The target is RimM, a ribosome maturation factor from a Chloroflexota bacterium, and the sequence shown may be just one domain of it. RimM proteins help assemble the small ribosomal subunit. The binder is a nanobody, a single antibody domain of 113 residues that reaches its target mostly through three loops, CDR1, CDR2 and CDR3. No laboratory measurements stand behind what follows: structures and binding outcomes alike are computed. Each mutant is built on the running best, the most favorable design so far, and replaces it only if it is predicted to bind better.

Target sequence: MSSSTSKPTSEPLAVARVMGVRGLKGDLRVMSLTDAPERLSVGELVVVEGETAPREILEAGIAKHGPVLRLVGITDRDEASSLIGRHLMAPEPPDDLPAGTYWWHELEGLEVITTNGRAIGLLEEVFRVGSNEVYRVVGSDGEVLVPSLQSIVVKIDVTAGQMTIHDPAEWLEEV

Starting binder sequence: DVQLVESGGGLVQPGGSLRLSCAASESLSSKGSFAWYRQGPGEQRELVAVIIGRIFTLYADSVKGRFTISRDNAKNMVYLLMSNLRPEDTAVYYCNRNRDSPWGQGTQVTVSS

Predicted structure:
Amino acid sequence: MSSSTSKPTSEPLAVARVMGVRGLKGDLRVMSLTDAPERLSVGELVVVEGETAPREILEAGIAKHGPVLRLVGITDRDEASSLIGRHLMAPEPPDDLPAGTYWWHELEGLEVITTNGRAIGLLEEVFRVGSNEVYRVVGSDGEVLVPSLQSIVVKIDVTAGQMTIHDPAEWLEEV
Amino acid sequence: DVQLVESGGGLVQPGGSLRLSCAASESLSSKGSFAWYRQGPGEQRELVAVIIGRIFTLYADSVKGRFTISRDNAKNMVYLLMSNLRPEDTAVYYCNRNRDSPWGQGTQVTVSS
Repeated sequence: MSSSTSKPTSEPLAVARVMGVRGLKGDLRVMSLTDAPERLSVGELVVVEGETAPREILEAGIAKHGPVLRLVGITDRDEASSLIGRHLMAPEPPDDLPAGTYWWHELEGLEVITTNGRAIGLLEEVFRVGSNEVYRVVGSDGEVLVPSLQSIVVKIDVTAGQMTIHDPAEWLEEV
Repeated sequence: DVQLVESGGGLVQPGGSLRLSCAASESLSSKGSFAWYRQGPGEQRELVAVIIGRIFTLYADSVKGRFTISRDNAKNMVYLLMSNLRPEDTAVYYCNRNRDSPWGQGTQVTVSS
């Protein structure tokens, strides 16, 4: 059941697909999926589909059948062959996101507590209504929808796994 | 288990208004959230308005400024006031607490000249 509620706002972008292998040292023949060819340059980072840690591109070139890449940690034909058919993804966006901006996958799973430490629940879903984001928090007492407003959300600490909000009693009702 | 019954739909000309009602079988929590959704022919159901507690109202861009969600806890009712209706607002409208709850029958709104 979906309407204007979106998937997470950031999906990993595929920048290449591994089509085959070349030679014995782990070279990958790839098909570029990006209109920004610098993203497949030496020194850039990619994340192999199915892995979580980025790999640096050590070598990049054009062979007769298209682009060829060599990745950190892929050092022989068997390792390279295991990647055939997988996508190479852009890493998470740079650390220079505007302050107070978070990827939705970083928010899902946070423990939501009040400013005085009372547990509300876990952040299960982020969805959008028009230009506003809403956090669906589910705890033992049920669901609380939390609008993403500075007057309600006090702190987001993805490293600690917590979101701090003002007590819902303070903002759910007119006084 | 909680039943929400939609009513108030009908045939209306473009530019017209309707008020949809959502009657709850149980008392509405003052801290609860309620939403109106709609599903046009051949389309997926979409969220159009949310009321969070008593004071936060949020709207899809397509209806913002034209639709108003409200609630009356004394009557166990949630409303959607629709004004300046357009043919693309034609849909079955549903009221729900969230998309995990059972859906009611909905109420048909048809906007045509």

Residues are numbered sequentially along each chain, so binder numbers may differ from standard antibody schemes.

In the starting model, the nanobody sits on a patch of RimM with two characters. One is greasy: target residues Phe127, Val129, Leu145, Pro147, Leu149, Ile152, Trp171 and Leu172. The other is acidic: Glu125, Glu143, Glu173 and Glu174. The binder's Leu47, Val50, Ile52, Phe56 and Leu58 cover much of the greasy part. Its Arg99, in CDR3, forms a salt bridge with target Glu125, while Ser30, Lys31, Arg54 and Ile55 lie near the target's chain end, around Leu172 to Glu174.

The first edit is p.Ser30Arg, in CDR1. If it is engineered into this binder, the target is predicted to find it an unchanged partner, so the starting design remains the running best. Ser30 hydrogen-bonds to target Glu173; Arg30 rests against the same glutamate and forms a salt bridge with it. One polar contact replaces another, which may be why the change nets out to nothing.

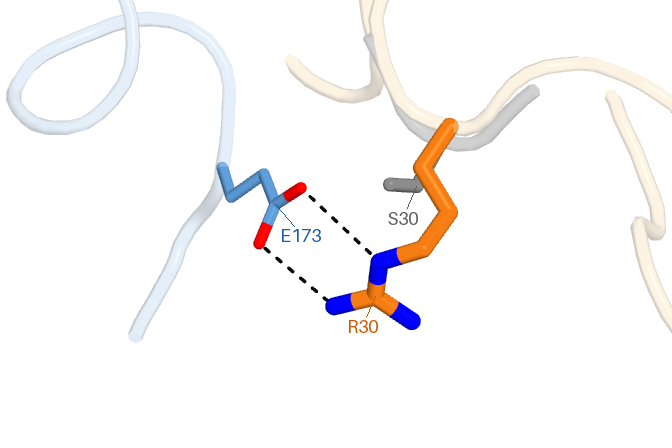
Close-up of p.Ser30Arg beside target Glu173, with the old side chain in gray, the new one in orange and the target's residue in blue. Only one of the repeated predictions is pictured each time, with dashes for its possible hydrogen bonds; a bond that most other predictions lack is treated as absent in the text.

Next comes p.Asn98Trp, in CDR3. With this edit in place, predicted binding stays level, and the running best is kept. Asn98 lies against target Glu143, whereas Trp98 covers Phe127 and Leu145. A large aromatic ring suits those greasy neighbors, but the polar residue it replaces had a place of its own, and the two seem to balance.

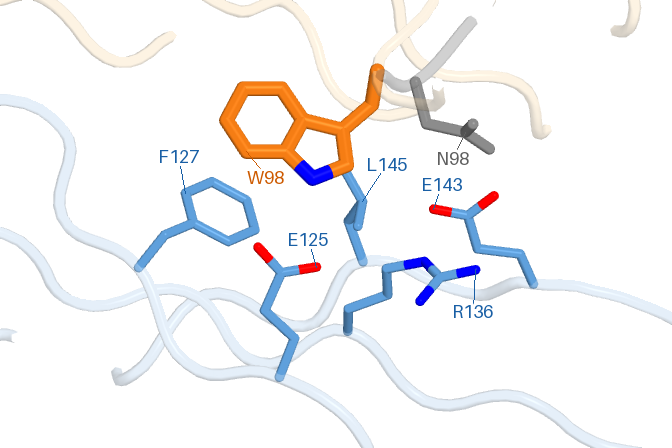
Close-up of p.Asn98Trp among target residues Glu125, Phe127, Arg136, Glu143 and Leu145.

In CDR2, the edit p.Gly53Ser is a small one, adding only a short polar side chain. It is the p.Gly53Ser variant whose binding is modelled here, and that binding is predicted to be weaker than that of the running best, so glycine stays. Gly53 makes only marginal contact with target Leu172, and Ser53 settles more firmly against it. Binder Leu47 and Arg99 also pick up contacts, with Val129 and Phe127. The contacts therefore don't explain the loss.

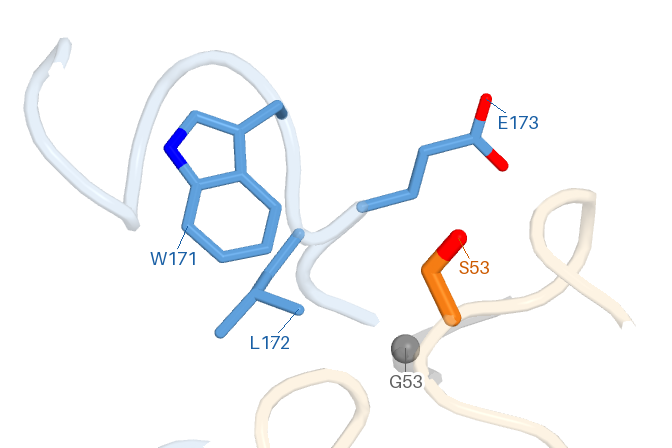
Close-up of p.Gly53Ser near target residues Trp171, Leu172 and Glu173, with the old binder laid onto the new pose.

Two positions along in CDR2, the edit is p.Ile55Arg. After it, the binder is predicted to hold on to the target more tightly than the running best does, so Arg55 is carried forward. Ile55 is a greasy side chain leaning on two acidic target residues, Glu173 and Glu174. Arg55 touches its surroundings only lightly, at Glu170, Trp171, Leu172 and Glu173, and no salt bridge appears. Still, a positive charge is probably more at home than a greasy side chain beside so many glutamates.

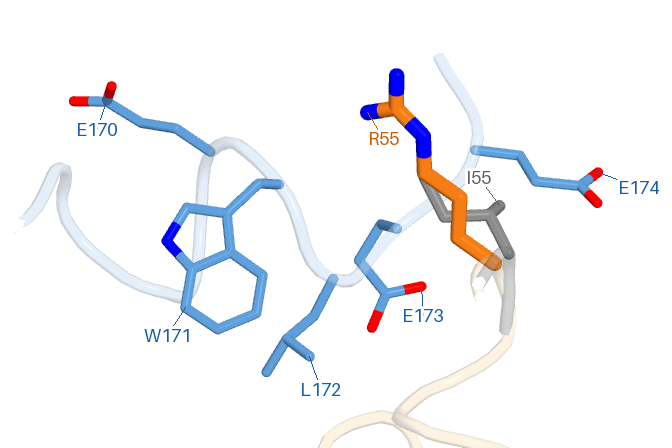
Close-up of p.Ile55Arg near target residues Glu170, Trp171, Leu172, Glu173 and Glu174.

Back in CDR3, the edit is p.Arg99Tyr. Modelled against the target, this mutant gets a verdict of detrimental, and Arg99 stays. The arginine's salt bridge with target Glu125 disappears, while the backbone of Tyr99 hydrogen-bonds to Glu143. The likely cost is the lost charge pairing, which tyrosine, being neutral, cannot replace.

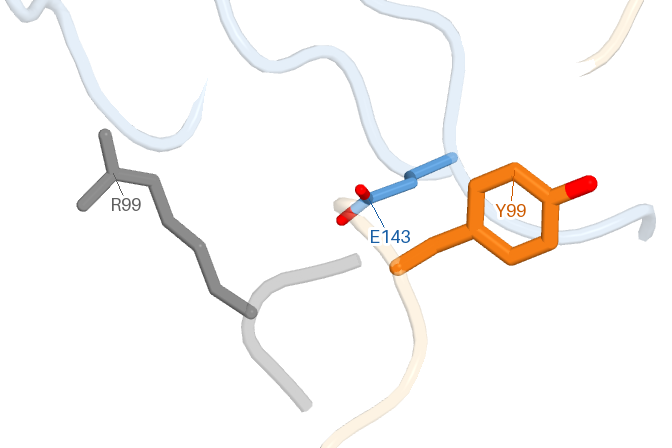
Close-up of p.Arg99Tyr beside target Glu143, with the old binder laid onto the new pose.

The next edit, p.Arg54Gln, is in CDR2. The predicted affinity of this mutant, set against the running best, comes out even, and Arg54 is kept. In the running best, Arg54 has a salt bridge with target Glu173 and a backbone-to-backbone hydrogen bond with Leu172. Gln54 keeps the backbone bond and rests against Glu173 and Glu174, but has no charge to offer. This salt bridge seems to be worth little, perhaps because the polar glutamine still suits the spot.

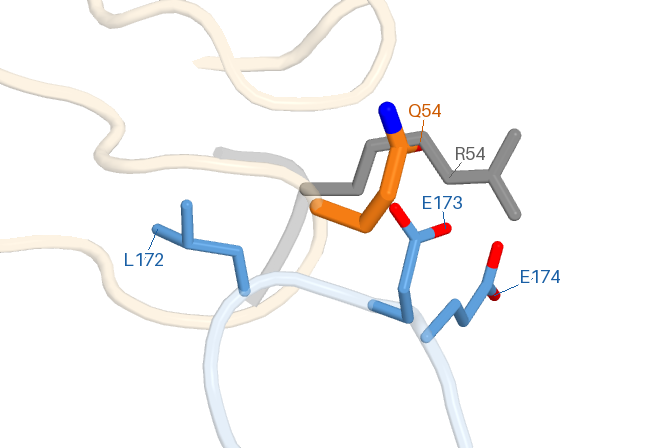
Close-up of p.Arg54Gln near target residues Leu172, Glu173 and Glu174.

The same glutamine returns with a partner in CDR1, as p.Lys31Arg/p.Arg54Gln. If this pair is engineered into the binder, the target is predicted to find it a tighter partner, and both edits are carried forward. Lys31 rests on target Leu172 alone. Arg31 reaches Ala169, Leu172 and Glu173, and forms a salt bridge with Glu173, the residue Arg54 gives up. Since p.Arg54Gln alone is level, the gain depends on Arg31, either by itself or in combination with Gln54. Arginine's larger charged group, with more surface to share, is a plausible reason.

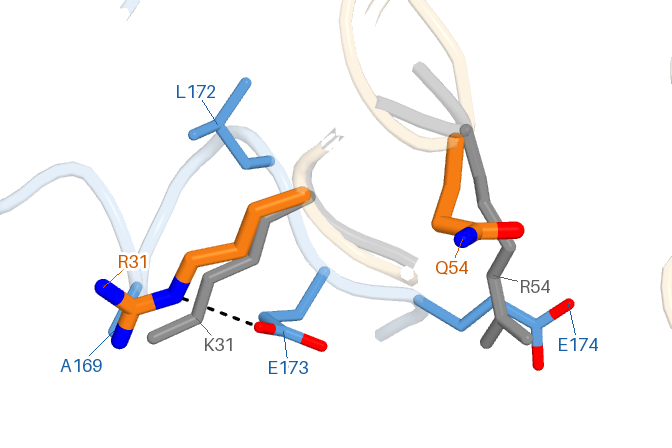
Close-up of p.Lys31Arg/p.Arg54Gln near target residues Ala169, Leu172, Glu173 and Glu174, with the old binder laid onto the new pose.

Another double mutant follows, p.Arg55Trp/p.Asn98Met, with one edit in CDR2 and one in CDR3. With both in place, predicted binding falls, and neither is kept. Trp55 brushes target Trp171, Glu173, Glu174 and Val175, where Arg55 had only grazed Val175. Met98 covers Phe127 and Leu145, much as Trp98 did, and Arg31 loses its contact with Ala169. Giving up a positive charge near the glutamates may be part of the cost, but the two edits came together and can't be judged separately.

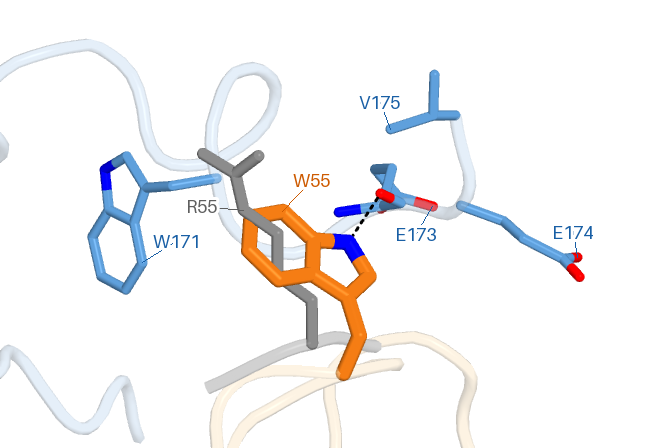
Close-up of p.Arg55Trp near target residues Trp171, Glu173, Glu174 and Val175.

Position 99 comes up again with p.Arg99Gly, which removes the side chain altogether. It is the p.Arg99Gly variant whose binding is modelled here, and that binding is predicted to be weaker than that of the running best, so arginine stays. Gly99 has no lasting contact with the target, and the salt bridge to Glu125 is gone. Meanwhile binder Asp100 ends up near target Glu143, two negative charges side by side. As with tyrosine, the missing positive charge is the simplest explanation.

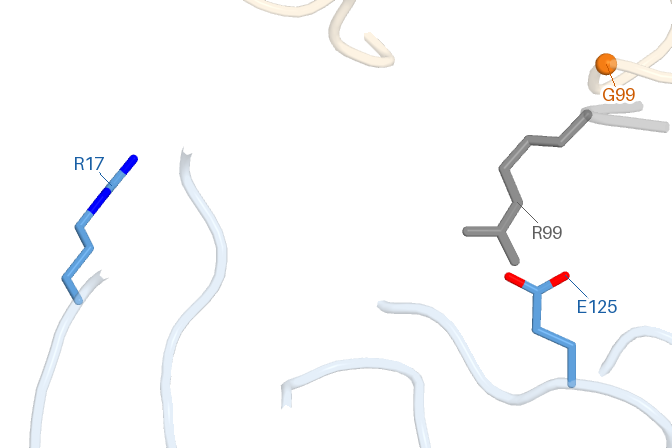
Close-up of p.Arg99Gly near target residues Arg17 and Glu125.

The next edit is p.Tyr59Arg, at the edge of CDR2. After it, the binder is predicted to hold on to the target more tightly than the running best does, and Arg59 is carried forward. Tyr59 shares a backbone-to-backbone hydrogen bond with target Gly130; Arg59 only grazes Val129 and Gly130. The larger change is that the whole binder shifts. Arg31 leaves Leu172 and Glu173, meets Arg118 and Asp167, and forms a salt bridge with Asp167, while Val50 loses Val129. Arg59's own contacts don't account for the gain, which may come from the new placement.

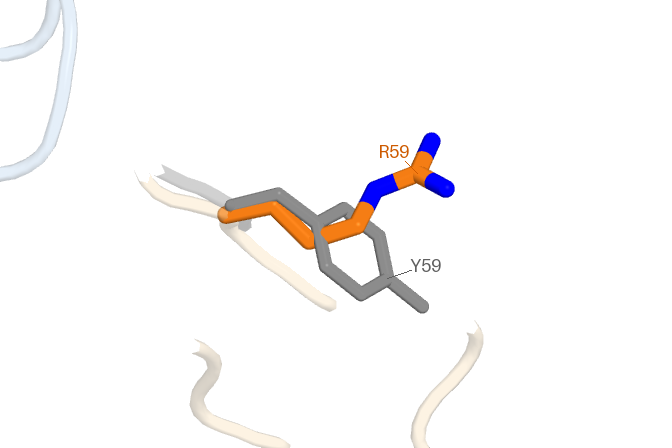
Close-up of p.Tyr59Arg, where no target residue is close enough to be drawn.

In the shifted pose, Arg99 keeps its salt bridge with target Glu125, its backbone hydrogen-bonds to Glu143, and it lies close to Arg136, a like charge. The edit here is p.Arg99Pro. In the model, the verdict on this mutant is strongly detrimental, and Arg99 stays. The prediction gives no trustworthy placement for the proline version, so its contacts can't be read. Proline does lack the charge that pairs with Glu125, a loss it shares with tyrosine and glycine.

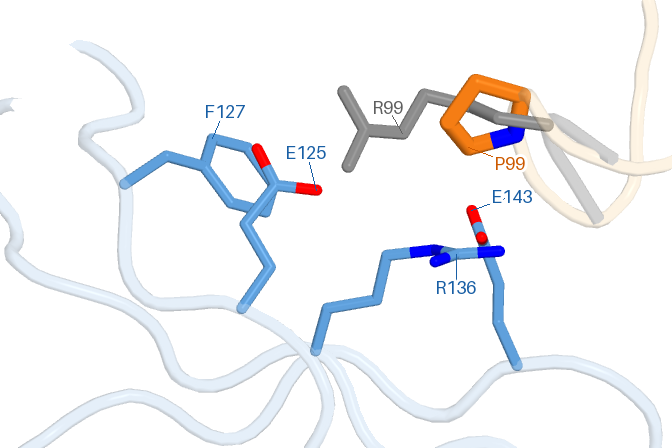
Close-up of p.Arg99Pro near target residues Glu125, Phe127, Arg136 and Glu143, with the variant laid onto the earlier design's pose.

Next door, Asn98 now hydrogen-bonds to target Arg136, and the edit is p.Asn98Glu. The predicted affinity of this mutant, set against the running best, comes out far behind, so asparagine stays. On paper, a glutamate might pair with Arg136, but it also brings a negative charge into a neighborhood that includes Glu143. That repulsion is a possible cause, though the binder's placement is too uncertain to confirm it.

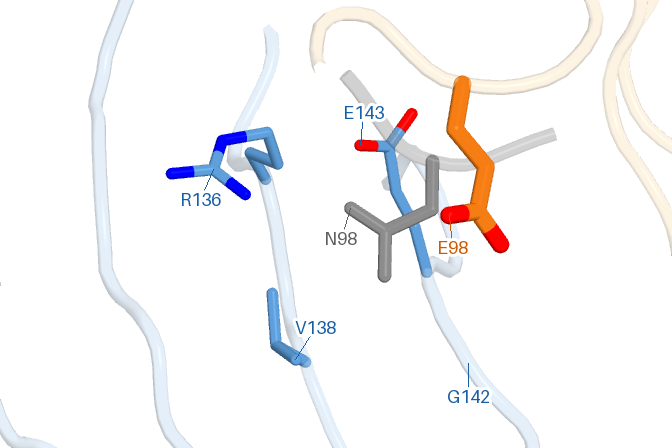
Close-up of p.Asn98Glu near target residues Arg136, Val138, Gly142 and Glu143.

The double mutant p.Ser33Lys/p.Arg97Trp changes CDR1 and CDR3 together. If it is engineered into this binder, the target is predicted to find it a much looser partner, and neither edit is kept. In the running best, Ser33 rests on target Leu145, hydrogen-bonds to that residue's backbone, and shares a backbone-to-backbone bond with Glu143. Arg97 hydrogen-bonds to the backbone of Asp141 and pairs backbone to backbone with Glu143. Lysine is much bulkier than serine, and tryptophan gives up arginine's charge, so either could disturb this region. No dependable pose emerges, and the blame can't be divided.

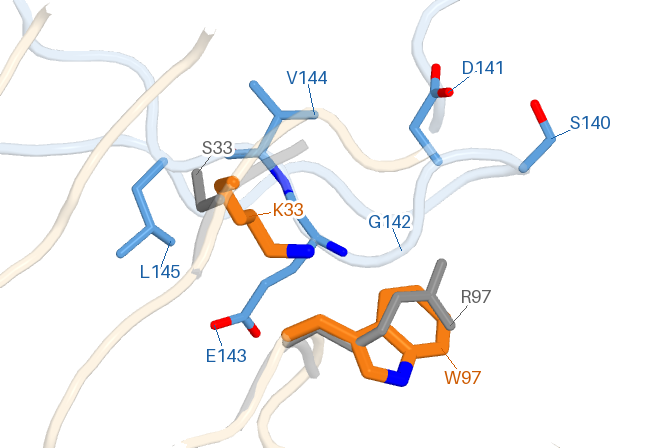
Close-up of p.Ser33Lys/p.Arg97Trp near target residues Ser140, Asp141, Gly142, Glu143, Val144 and Leu145, with the variant laid onto the earlier design's pose.

In CDR2, the edit p.Thr57Arg offers one more positive charge near the acidic chain end. With it in place, predicted binding falls sharply, and threonine stays. Thr57 only grazes target Glu174, and Arg57 finds no stable partner at all. Elsewhere, Arg31 loses Asp167 and Pro168, and Ser33 loses its hydrogen bond to the backbone of Leu145. The larger side chain may simply fit poorly here.

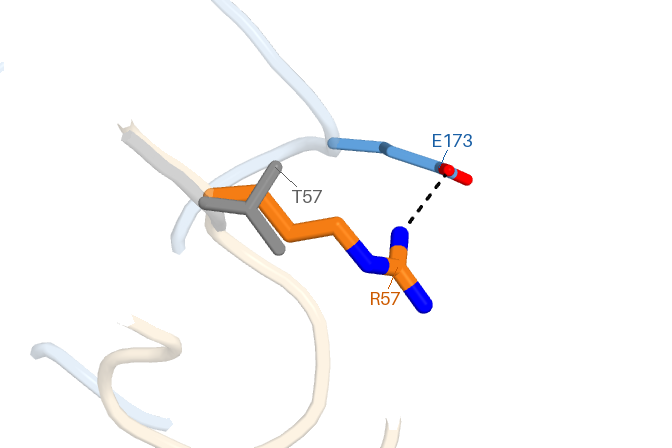
Close-up of p.Thr57Arg near target Glu173.

Now a pair in CDR1 and CDR3, p.Arg31Ser/p.Asp100Tyr. It is this variant whose binding is modelled here, and that binding is predicted to be far weaker than that of the running best, so both original residues stay. Arg31 has a salt bridge with target Asp167 and contacts with Arg118, Pro168 and Ala169; Ser31 keeps no lasting contact. Asp100 has a salt bridge with Arg136; Tyr100 only rests against that arginine and hydrogen-bonds to Glu125. Two charge pairings vanish at once, a likely reason for the drop, though the share of each is unknown.

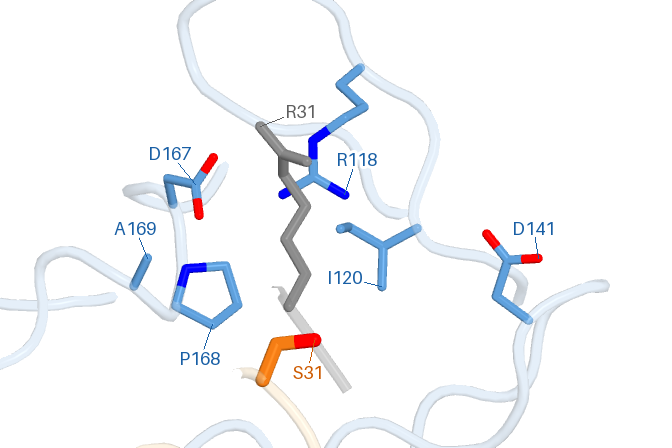
Close-up of p.Arg31Ser near target residues Arg118, Ile120, Asp141, Asp167, Pro168 and Ala169.

The overall best is therefore the design that gained Arg55, then Arg31 with Gln54, then Arg59. It is predicted to bind far better than the starting nanobody, and its modelled interface carries moderate confidence.

Final binder sequence: DVQLVESGGGLVQPGGSLRLSCAASESLSSRGSFAWYRQGPGEQRELVAVIIGQRFTLRADSVKGRFTISRDNAKNMVYLLMSNLRPEDTAVYYCNRNRDSPWGQGTQVTVSS

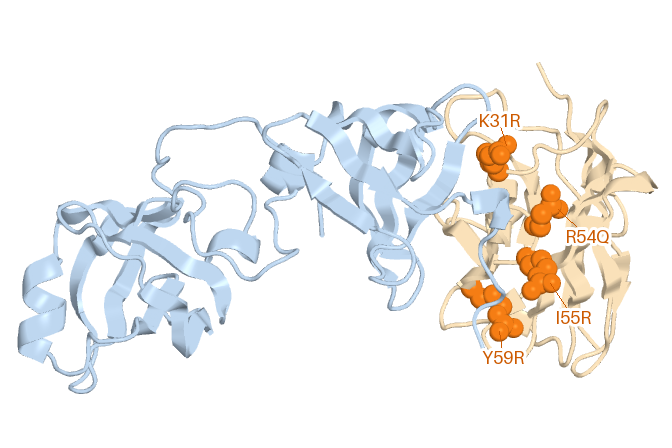
The whole final complex, with the target in pale blue, the binder in pale orange and the side chains that differ from the start as orange spheres.

What does this target want from a binder? The predictions favor positive charge where RimM is acidic, but only at particular positions. Arg99 is the clearest case: tyrosine, glycine and proline all do worse there, and all lose the pairing with Glu125. Position 31 favors arginine, which can reach Glu173 or Asp167 depending on the pose, though it was only ever changed alongside another residue. Position 55 favors arginine over isoleucine, and arginine at 59 helps for reasons its own contacts don't show.

More positive charge is not always better. Arginine at 30 changes nothing, arginine at 57 is costly, and position 54 accepts arginine or glutamine equally. Position 53 favors glycine over serine.

In CDR3, position 98 tolerates asparagine or tryptophan but not glutamate. Asp100, which pairs with Arg136, looks worth keeping, as do the small Ser33 and the hydrogen-bonding Arg97, although these three were tested only in pairs. Beneath them all, Leu47, Val50, Ile52, Phe56 and Leu58 meet the target's greasy surface around Val129, Leu145, Pro147 and Trp171. None of them was changed, so the sensible default is to keep them greasy. What the predictions advise against is removing the charge at 99, adding a negative one at 98, or placing a bulky arginine at 57.